Substitutions in a minibinder against the probable GTP-binding protein EngB

The binder covers a surface of alphaproteobacterial EngB made mostly of loops, where arginines and lysines lie among glycines, prolines and a phenylalanine. The binder is a helical protein of 94 residues that meets this surface chiefly through its second helix. All structures and binding effects described here are computed, not measured.

Target sequence: MSAPSAEALEAGRVLFSGPCSFVKSVVALGDLPPADRPEICVAGRSNVGKSSLLNALTGRRALARTSTTPGRTQALNYFDLGGALYLVDLPGYGFAKAPKKLVAEWQALMRGYLSGRAALRRACLLIDSRHGPKPVDEEIMALLDKAAVSFQIVLTKADKPASAALERVREATLAAAARHPAAHPELLVTSARTGHGIAEMRAAIAALIDPA

Starting binder, the first running best: SSNGIVEKEFNEIAKKQLKEFKKSLKEAKKKKGKLSKYELYVILYDFAKDLHELLNERVDEIEDAEEALSPLAEKIYQQFLKEAEKLADIYFKQ

Modelled complex:
């Protein structure tokens, strides 16, 4: 894996040091904001560390997502990065004991979003580096393949496993990803706690923006 | 002990979440009148998912604590579910 250039790292830094504001929560496809800029989405199992990673990326401890509206945990949350990019926080999946009706509603919303959102440039698929991909992650990868949405795997919590265990998970995850045509060939390895890999992830996201 | 301090912290997080769940039920009923079983369940699930994430984020913040503290977080989460379901039953009987 080659390191990003100094220019790529700087573009990532600039993008994520600018304004970051909450736009809206979406529970229905008709409420998606206008597709007038590139967007990327972030997906992962519940408790994969998605909130911590988003806070590390944006430099904010608490993005304004404290809605009291019922159903808030099943919504797509749109954030605007300086008018240049939408960052879309998808609901965490695979939460045990979720009701079948809510799971079905989530799946329909996700399928419609992924297959119909022309502005979507890439999905960042978060996978816990302590465990590697679970069966539900494979289901999401298959969904991304079917929707023809490019996705890049991001290993989270990379400070938790020992170095040898982390390398084994990284290799197994690459092998799993190789079976999916929509998978980006390179993994990102991150720790929100230590800051490892954050600059590289910012650079990868910034590279998806067309020049203004 | 340090586990006792964390257990008290986890209980306080769960107690706060239960209080906010009760408040959210009152606000939803004020806006919509009598809640359907589905509507109440959606609200309950929002708070359950939030609590599960809060507790596990706290476990992850404590170095080398996952083995000791993950079962505690799960126990407290299950206690929250039982109490939230009791509140739901009370509201349906009214």
């Amino acid at each position: 894996m080659s390191a990003p250039s100094a220019e790529a790292l700087e573009a990532g830094r600039v993008l994520f040091s600018g304004p970051c504001s909450f736009v809206k929560s979406v529970v229905a496809l008709g409420d998606l904001p206008p597709a007038d800029r590139p967007e990327i989405c972030v997906a992962g199992r519940s408790n994969v560390g998605k909130s911590s990673l988003l806070n590390a990326l944006t430099g904010r401890r608490a993005l304004a997502r404290t809605s009291t509206t019922p159903g808030r945990t099943q919504a797509l949350n749109y954030f605007d990065l300086g008018g240049a990019l939408y960052l879309v926080d998808l609901p965490g999946y695979g939460f045990a004991k979720a009701p079948k009706k809510l799971v079905a509603e989530w799946q329909a919303l996700m399928r419609g979003y992924l297959s119909g959102r022309a502005a979507l440039r890439r999905a960042c698929l978060l996978i816990d580096s302590r465990h590697g991909p679970k069966p539900v992650d494979e289901e999401i990868m298959a969904l991304l393949d079917k929707a023809a949405v490019s996705f890049q795997i991001v290993l989270t919590k990379a400070d938790k496993p020992a170095s040898a265990a982390l390398e084994r998970v990284r290799e197994a995850t690459l092998a799993a990803a190789a079976r999916h045509p929509a998978a980006h060939p390179e993994l990102l390895v991150t720790s929100a706690r230590t800051g490892h890999g954050i600059a590289e992830m910012r650079a990868a996201i910034a590279a998806l923006i067309d020049p203004a | 002990s340090s586990n006792g301090i964390v257990e008290k912290e986890f209980n306080e997080i769960a107690k706060k979440q239960l209080k906010e769940f009760k408040k959210s039920l009152k606000e939803a009923k004020k806006k919509k009148g009598k809640l359907s079983k589905y509507e109440l369940y959606v609200i309950l699930y929002d708070f359950a998912k939030d609590l599960h994430e809060l507790l596990n984020e706290r476990v992850d913040e404590i170095e080398d604590a996952e083995e000791a503290l993950s079962p505690l977080a799960e126990k407290i989460y299950q206690q929250f579910l039982k109490e939230a379901e009791k509140l739901a039953d009370i509201y349906f009987k009214q």

1. Tyr38Gln/His52Val/Glu66Asp alters three anchor points. Binder Tyr38 touches target Lys101, Leu102 and Glu105, His52 meets target Asn47 and Phe95, and Glu66 pairs with target Arg130. Placed in the running best, the set shifts predicted binding very unfavorably and is dropped. No reliable pose emerges. Losing two rings and shortening an acid may all contribute.

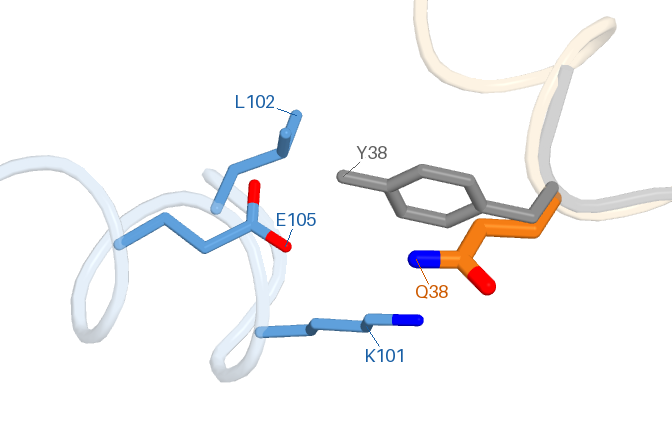
Tyr38Gln, with the variant laid onto the earlier pose, shows the old side chain in gray, the new in orange and target Lys101, Leu102 and Glu105 in blue. Here and below, any dashes link polar atoms that lie close in one sampled model; the discussion ignores those that don't recur across predictions.

2. Ile43Trp/Asp50Gly replaces an isoleucine resting on target Pro70 and an aspartate paired with target Arg72. Predicted engagement of the target wanes sharply. The variant cannot be placed with confidence. Tryptophan may crowd the loop, while glycine removes a charge and may loosen the helix.

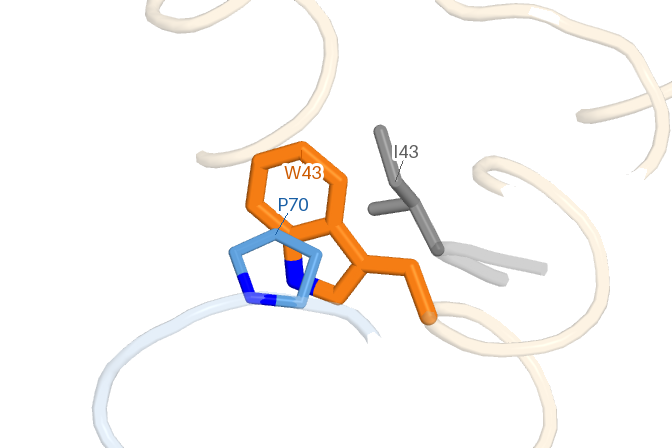
Ile43Trp is shown beside target Pro70.

3. Asp46Gln replaces an aspartate that hydrogen-bonds to the backbone of target Gly71, Arg72 and Thr73 and forms a salt bridge with Arg72. Swapping it in is expected to give a stronger binder, and the variant becomes the running best. Gln46 only grazes the target, while binder Tyr45 gains a hydrogen bond to the target Phe95 backbone and binder Glu63 reaches target Arg193. The binder may settle differently, but the contacts do not readily explain the gain.

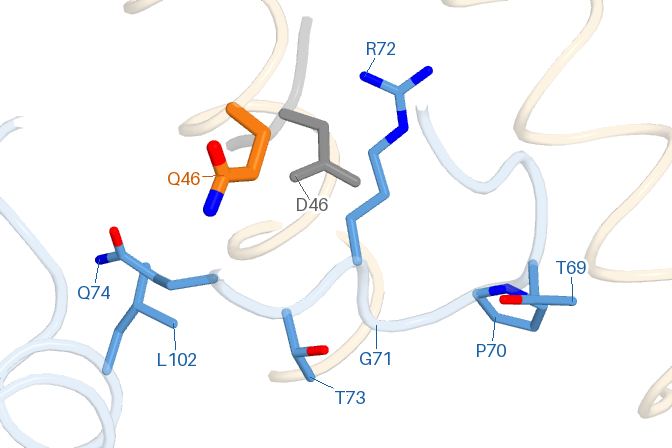
Asp46Gln is shown with target Thr69 through Gln74 and Leu102.

4. Asn56Gln lengthens a second-helix side chain that brushes target Asn47. In the running best, it shifts modelled binding unfavorably and is not kept. Glutamine makes the same faint contact, leaving the loss unexplained.

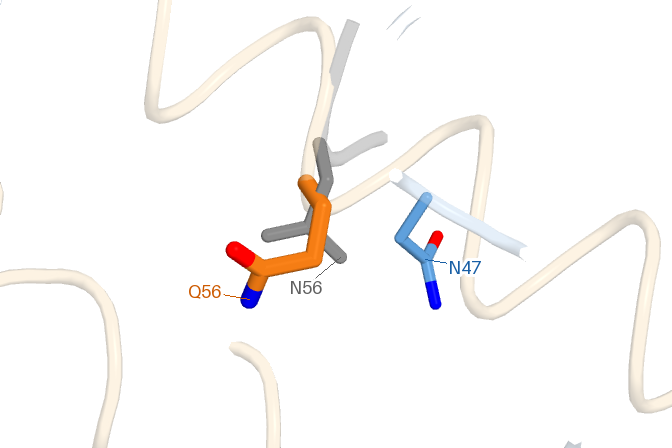
Asn56Gln is shown beside target Asn47.

5. Glu20Leu/Gln46Asp changes a first-helix residue with no lasting target contact and the glutamine grazing the target's Arg72 loop. Computed engagement wanes. Asp46 recovers its hydrogen bonds to that loop, while binder Tyr45 loses its bond to target Phe95. That trade may be the cost, though neither substitution is isolated here.

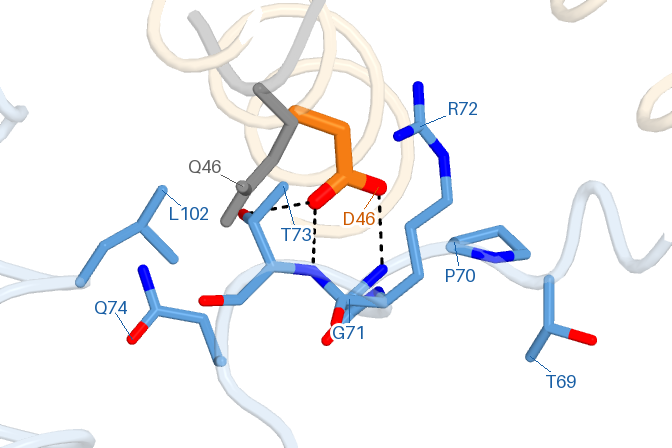
Gln46Asp is shown with target Thr69 through Gln74 and Leu102.

6. Lys49Ile/Glu63Phe removes a lysine that lies on target Phe95 and bonds to the target Gly92 backbone, along with a loop glutamate paired with target Arg193. The swap is predicted to leave a far weaker binder. No dependable pose is found, plausibly because neither hydrophobic replacement can satisfy the polar partners.

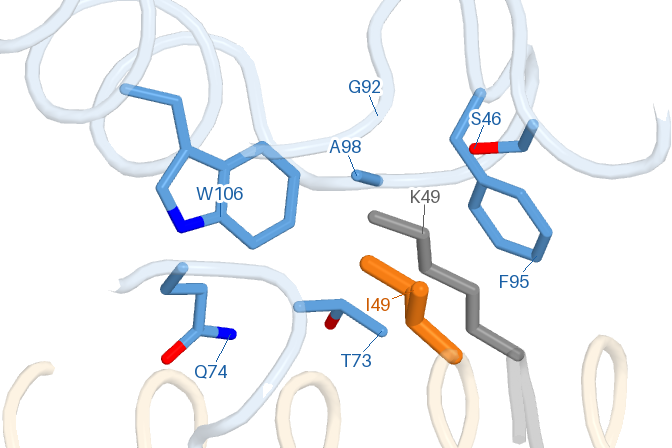
Lys49Ile is shown among target residues including Thr73, Gly92 and Phe95.

7. Gln46Asp/Glu63Pro/Tyr77Phe changes the glutamine near target Arg72, the glutamate paired with target Arg193 and a third-helix tyrosine on target Phe95. Together they leave predicted binding about where it was, and the running best stands. Asp46 grips the target loop again, Pro63 has no steady partner, and Phe77 keeps the ring contact. The tyrosine hydroxyl may be dispensable, although opposing effects could be cancelling.

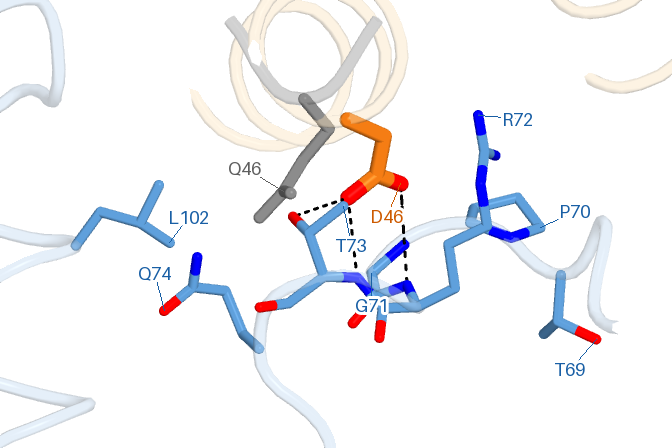
Gln46Asp is shown against target Thr69 through Gln74 and Leu102.

8. Glu53Lys/Glu57Ile/Glu61Ala removes three second-helix acids. Binder Glu53 hydrogen-bonds to target Ser46, Glu57 skims target Ser51 and Ser52, and Glu61 just reaches target Arg193. Modelled engagement falls steeply. The binder's placement becomes uncertain, perhaps because a much less negative helix suits this basic surface poorly.

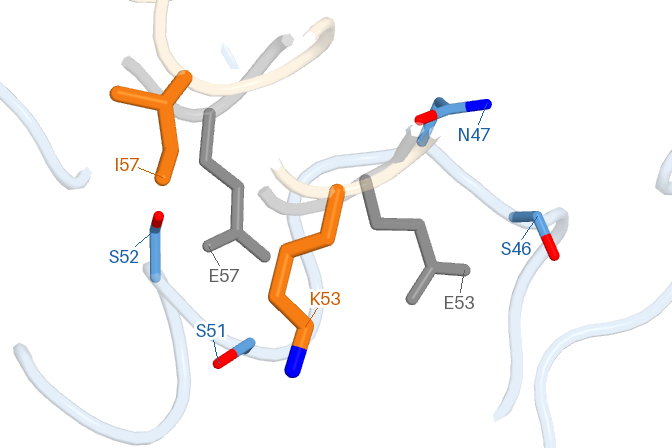
Glu53Lys and Glu57Ile, with the variant laid onto the earlier pose, are shown with target Ser46, Asn47, Ser51 and Ser52.

9. Glu20Leu/Tyr41Glu/Glu63Pro changes two residues without steady target contacts and the loop glutamate paired with target Arg193. Swapping these in yields a stronger predicted binder, and all three carry forward. Leu20 stays off the target, Glu41 rests against target Pro99, and Pro63 lightly touches target Arg193. Binder Glu57 also gains a salt bridge to target Arg65. The new contacts or a stiffer loop may help, but no single substitution can be credited.

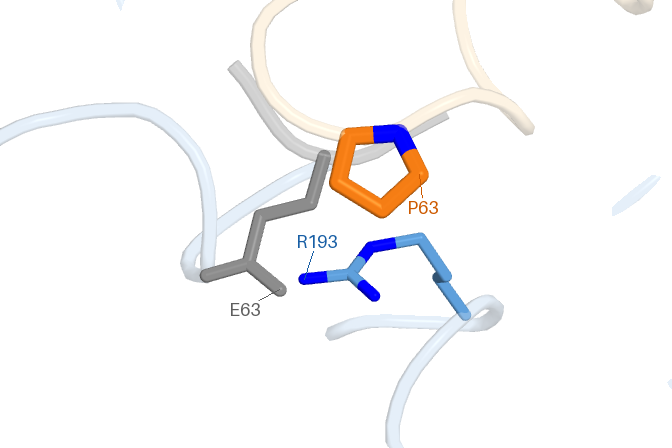
Glu63Pro is shown beside target Arg193.

10. Val42Trp enlarges a second-helix residue that sits against target Pro99. Placed in the running best, it shifts computed binding unfavorably. The indole reaches target Gly71, Gln74 and Leu102. Binder Tyr38 gains a bond to target Glu105 but loses its hold on target Pro99 and the Leu102 backbone, suggesting that the bulk displaces useful packing.

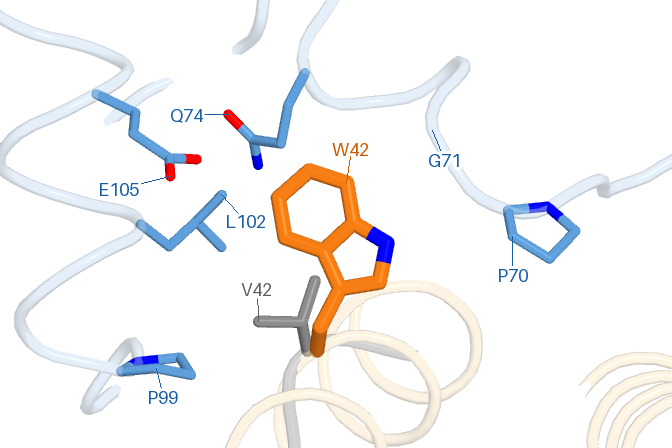
Val42Trp is shown with target Pro70, Gly71, Gln74, Pro99, Leu102 and Glu105.

11. Lys49Asp reverses the charge of the residue touching target Gly92 and Phe95. Predicted engagement by this variant wanes. Asp49 still touches target Phe95 but bonds to target Ser46 in place of Gly92, and binder Tyr45 loses its bond to the target backbone. Lysine probably fits because it is long and can donate a hydrogen bond to a backbone carbonyl, which aspartate cannot.

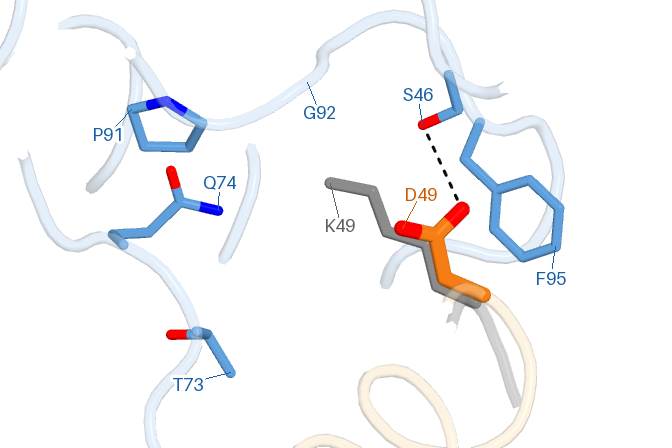
Lys49Asp is shown with target Ser46, Thr73, Gln74, Pro91, Gly92 and Phe95.

12. Leu20Ile/Lys49Asn/Glu53Asp changes a leucine off the interface, the same lysine and the glutamate bonded to target Ser46. The swap is expected to leave a weaker binder. Ile20 has no lasting contact, Asn49 bonds to target Ser46, and Asp53 turns to the target Asn47 backbone. The bonds to the target Gly92 and Phe95 backbones again disappear, consistent with a need for reach at binder position 49, though the other substitutions may contribute.

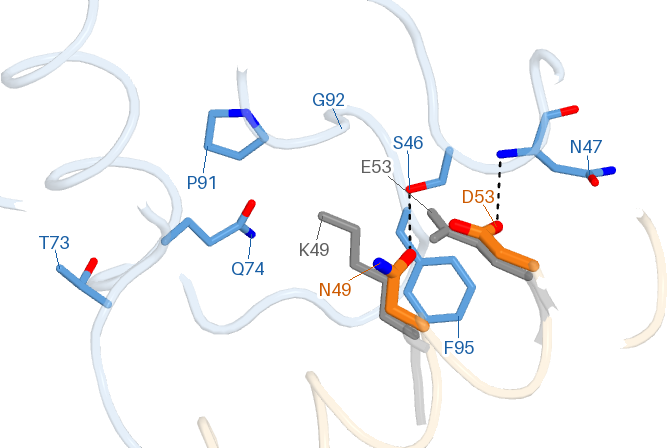
Lys49Asn and Glu53Asp are shown among target residues including Ser46, Asn47, Gly92 and Phe95.

13. Tyr38Glu/Gln46Asn/His52Asp alters the tyrosine on target Pro99, Lys101 and Leu102, the glutamine now on target Gly71, and the histidine at target Asn47 and Phe95. The set leaves modelled binding about where it was and is not kept. Glu38 loses steady contact, Asn46 adds a bond to the target Arg72 backbone, and Asp52 keeps both of the histidine's partners. New contacts elsewhere, such as binder Leu54 on target Arg65, may offset the missing tyrosine.

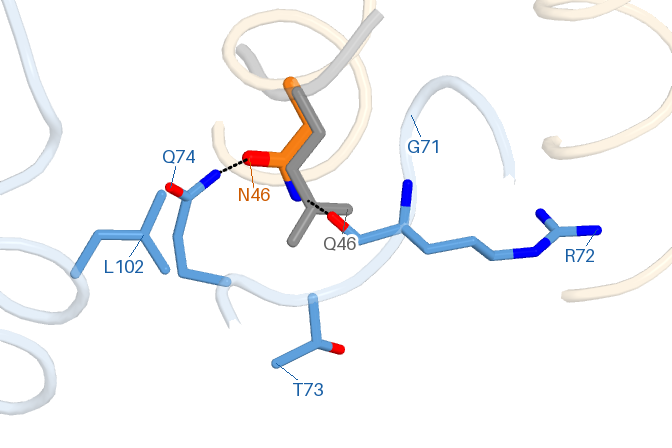
Gln46Asn is shown with target Gly71 through Gln74 and Leu102.

14. Gln46Asp/Asn56Gln changes the glutamine on target Gly71 and the asparagine brushing target Asn47. Predicted engagement intensifies, making this variant the running best. Asp46 bonds to the backbone of target Gly71 and Thr73 and pairs with target Arg72, while Gln56 settles against target Asn47. Binder Tyr45 keeps its bond to target Phe95, unlike in variant 5. Both substitutions appeared earlier in variants predicted to be weaker, so their value probably depends on each other or on the changes from variant 9.

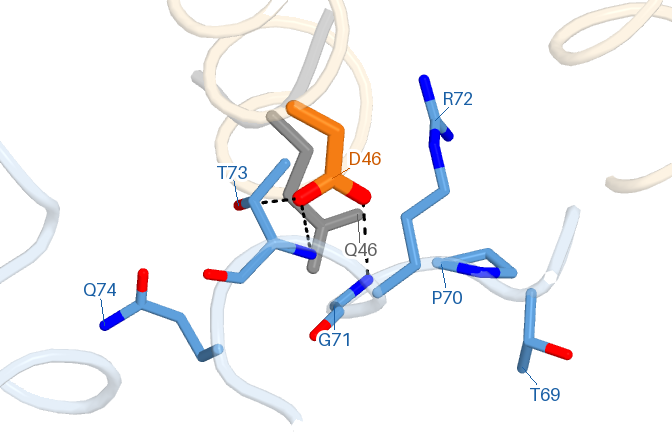
Gln46Asp is shown with target Thr69 through Gln74.

15. Glu39Asp/Leu72Ile makes conservative changes in the binder's second and third helices, at residues with no persistent target contact. Swapping them in leaves an about equally good predicted binder, and the running best stands. Neither new residue engages the target, which likely explains the result.

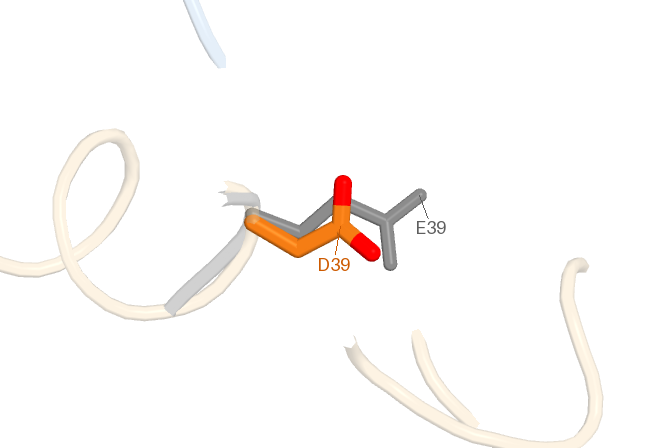
Glu39Asp is shown with no target residue close enough to draw.

The overall best is variant 14, which differs from the start by Glu20Leu/Tyr41Glu/Asn56Gln/Glu63Pro. It is predicted to bind far better than the starting design, and its interface is modelled with confidence.

Final binder: SSNGIVEKEFNEIAKKQLKLFKKSLKEAKKKKGKLSKYELEVILYDFAKDLHELLQERVDEIPDAEEALSPLAEKIYQQFLKEAEKLADIYFKQ

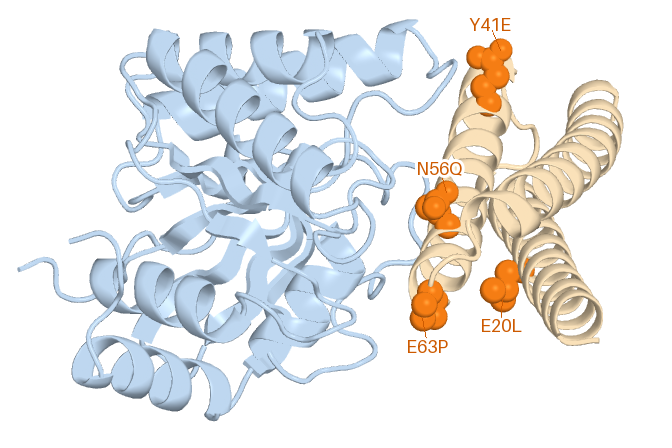
The final complex shows the target in pale blue, the binder in pale orange and the side chains that differ from the start as orange spheres.

The predictions favor a helix that surrounds target Phe95 and hydrogen-bonds to the nearby loop backbones. Binder Tyr45, Lys49, His52 and Tyr77 all touch that ring. The clearest preference is for a long hydrogen-bond donor at position 49, while Asp52 and Phe77 are each tolerated in combination with other substitutions. Modest hydrophobic side chains at binder positions 42 and 43 cover target Pro70. Binder Tyr38 holds the edge near target Lys101, though it appears replaceable when other contacts compensate.

Around this center, the models favor acids facing the target's bases: binder Asp50 and Glu53 at target Arg65, binder Asp46 and Asp50 at target Arg72, and binder Asp60 and Glu66 at target Arg130. Position 46 depends on context, with glutamine favored in the starting design and aspartate favored alongside Gln56 once Leu20, Glu41 and Pro63 are present. The predictions argue against tryptophan at position 42, short side chains at 49, and combinations that strip acids from the binding helix.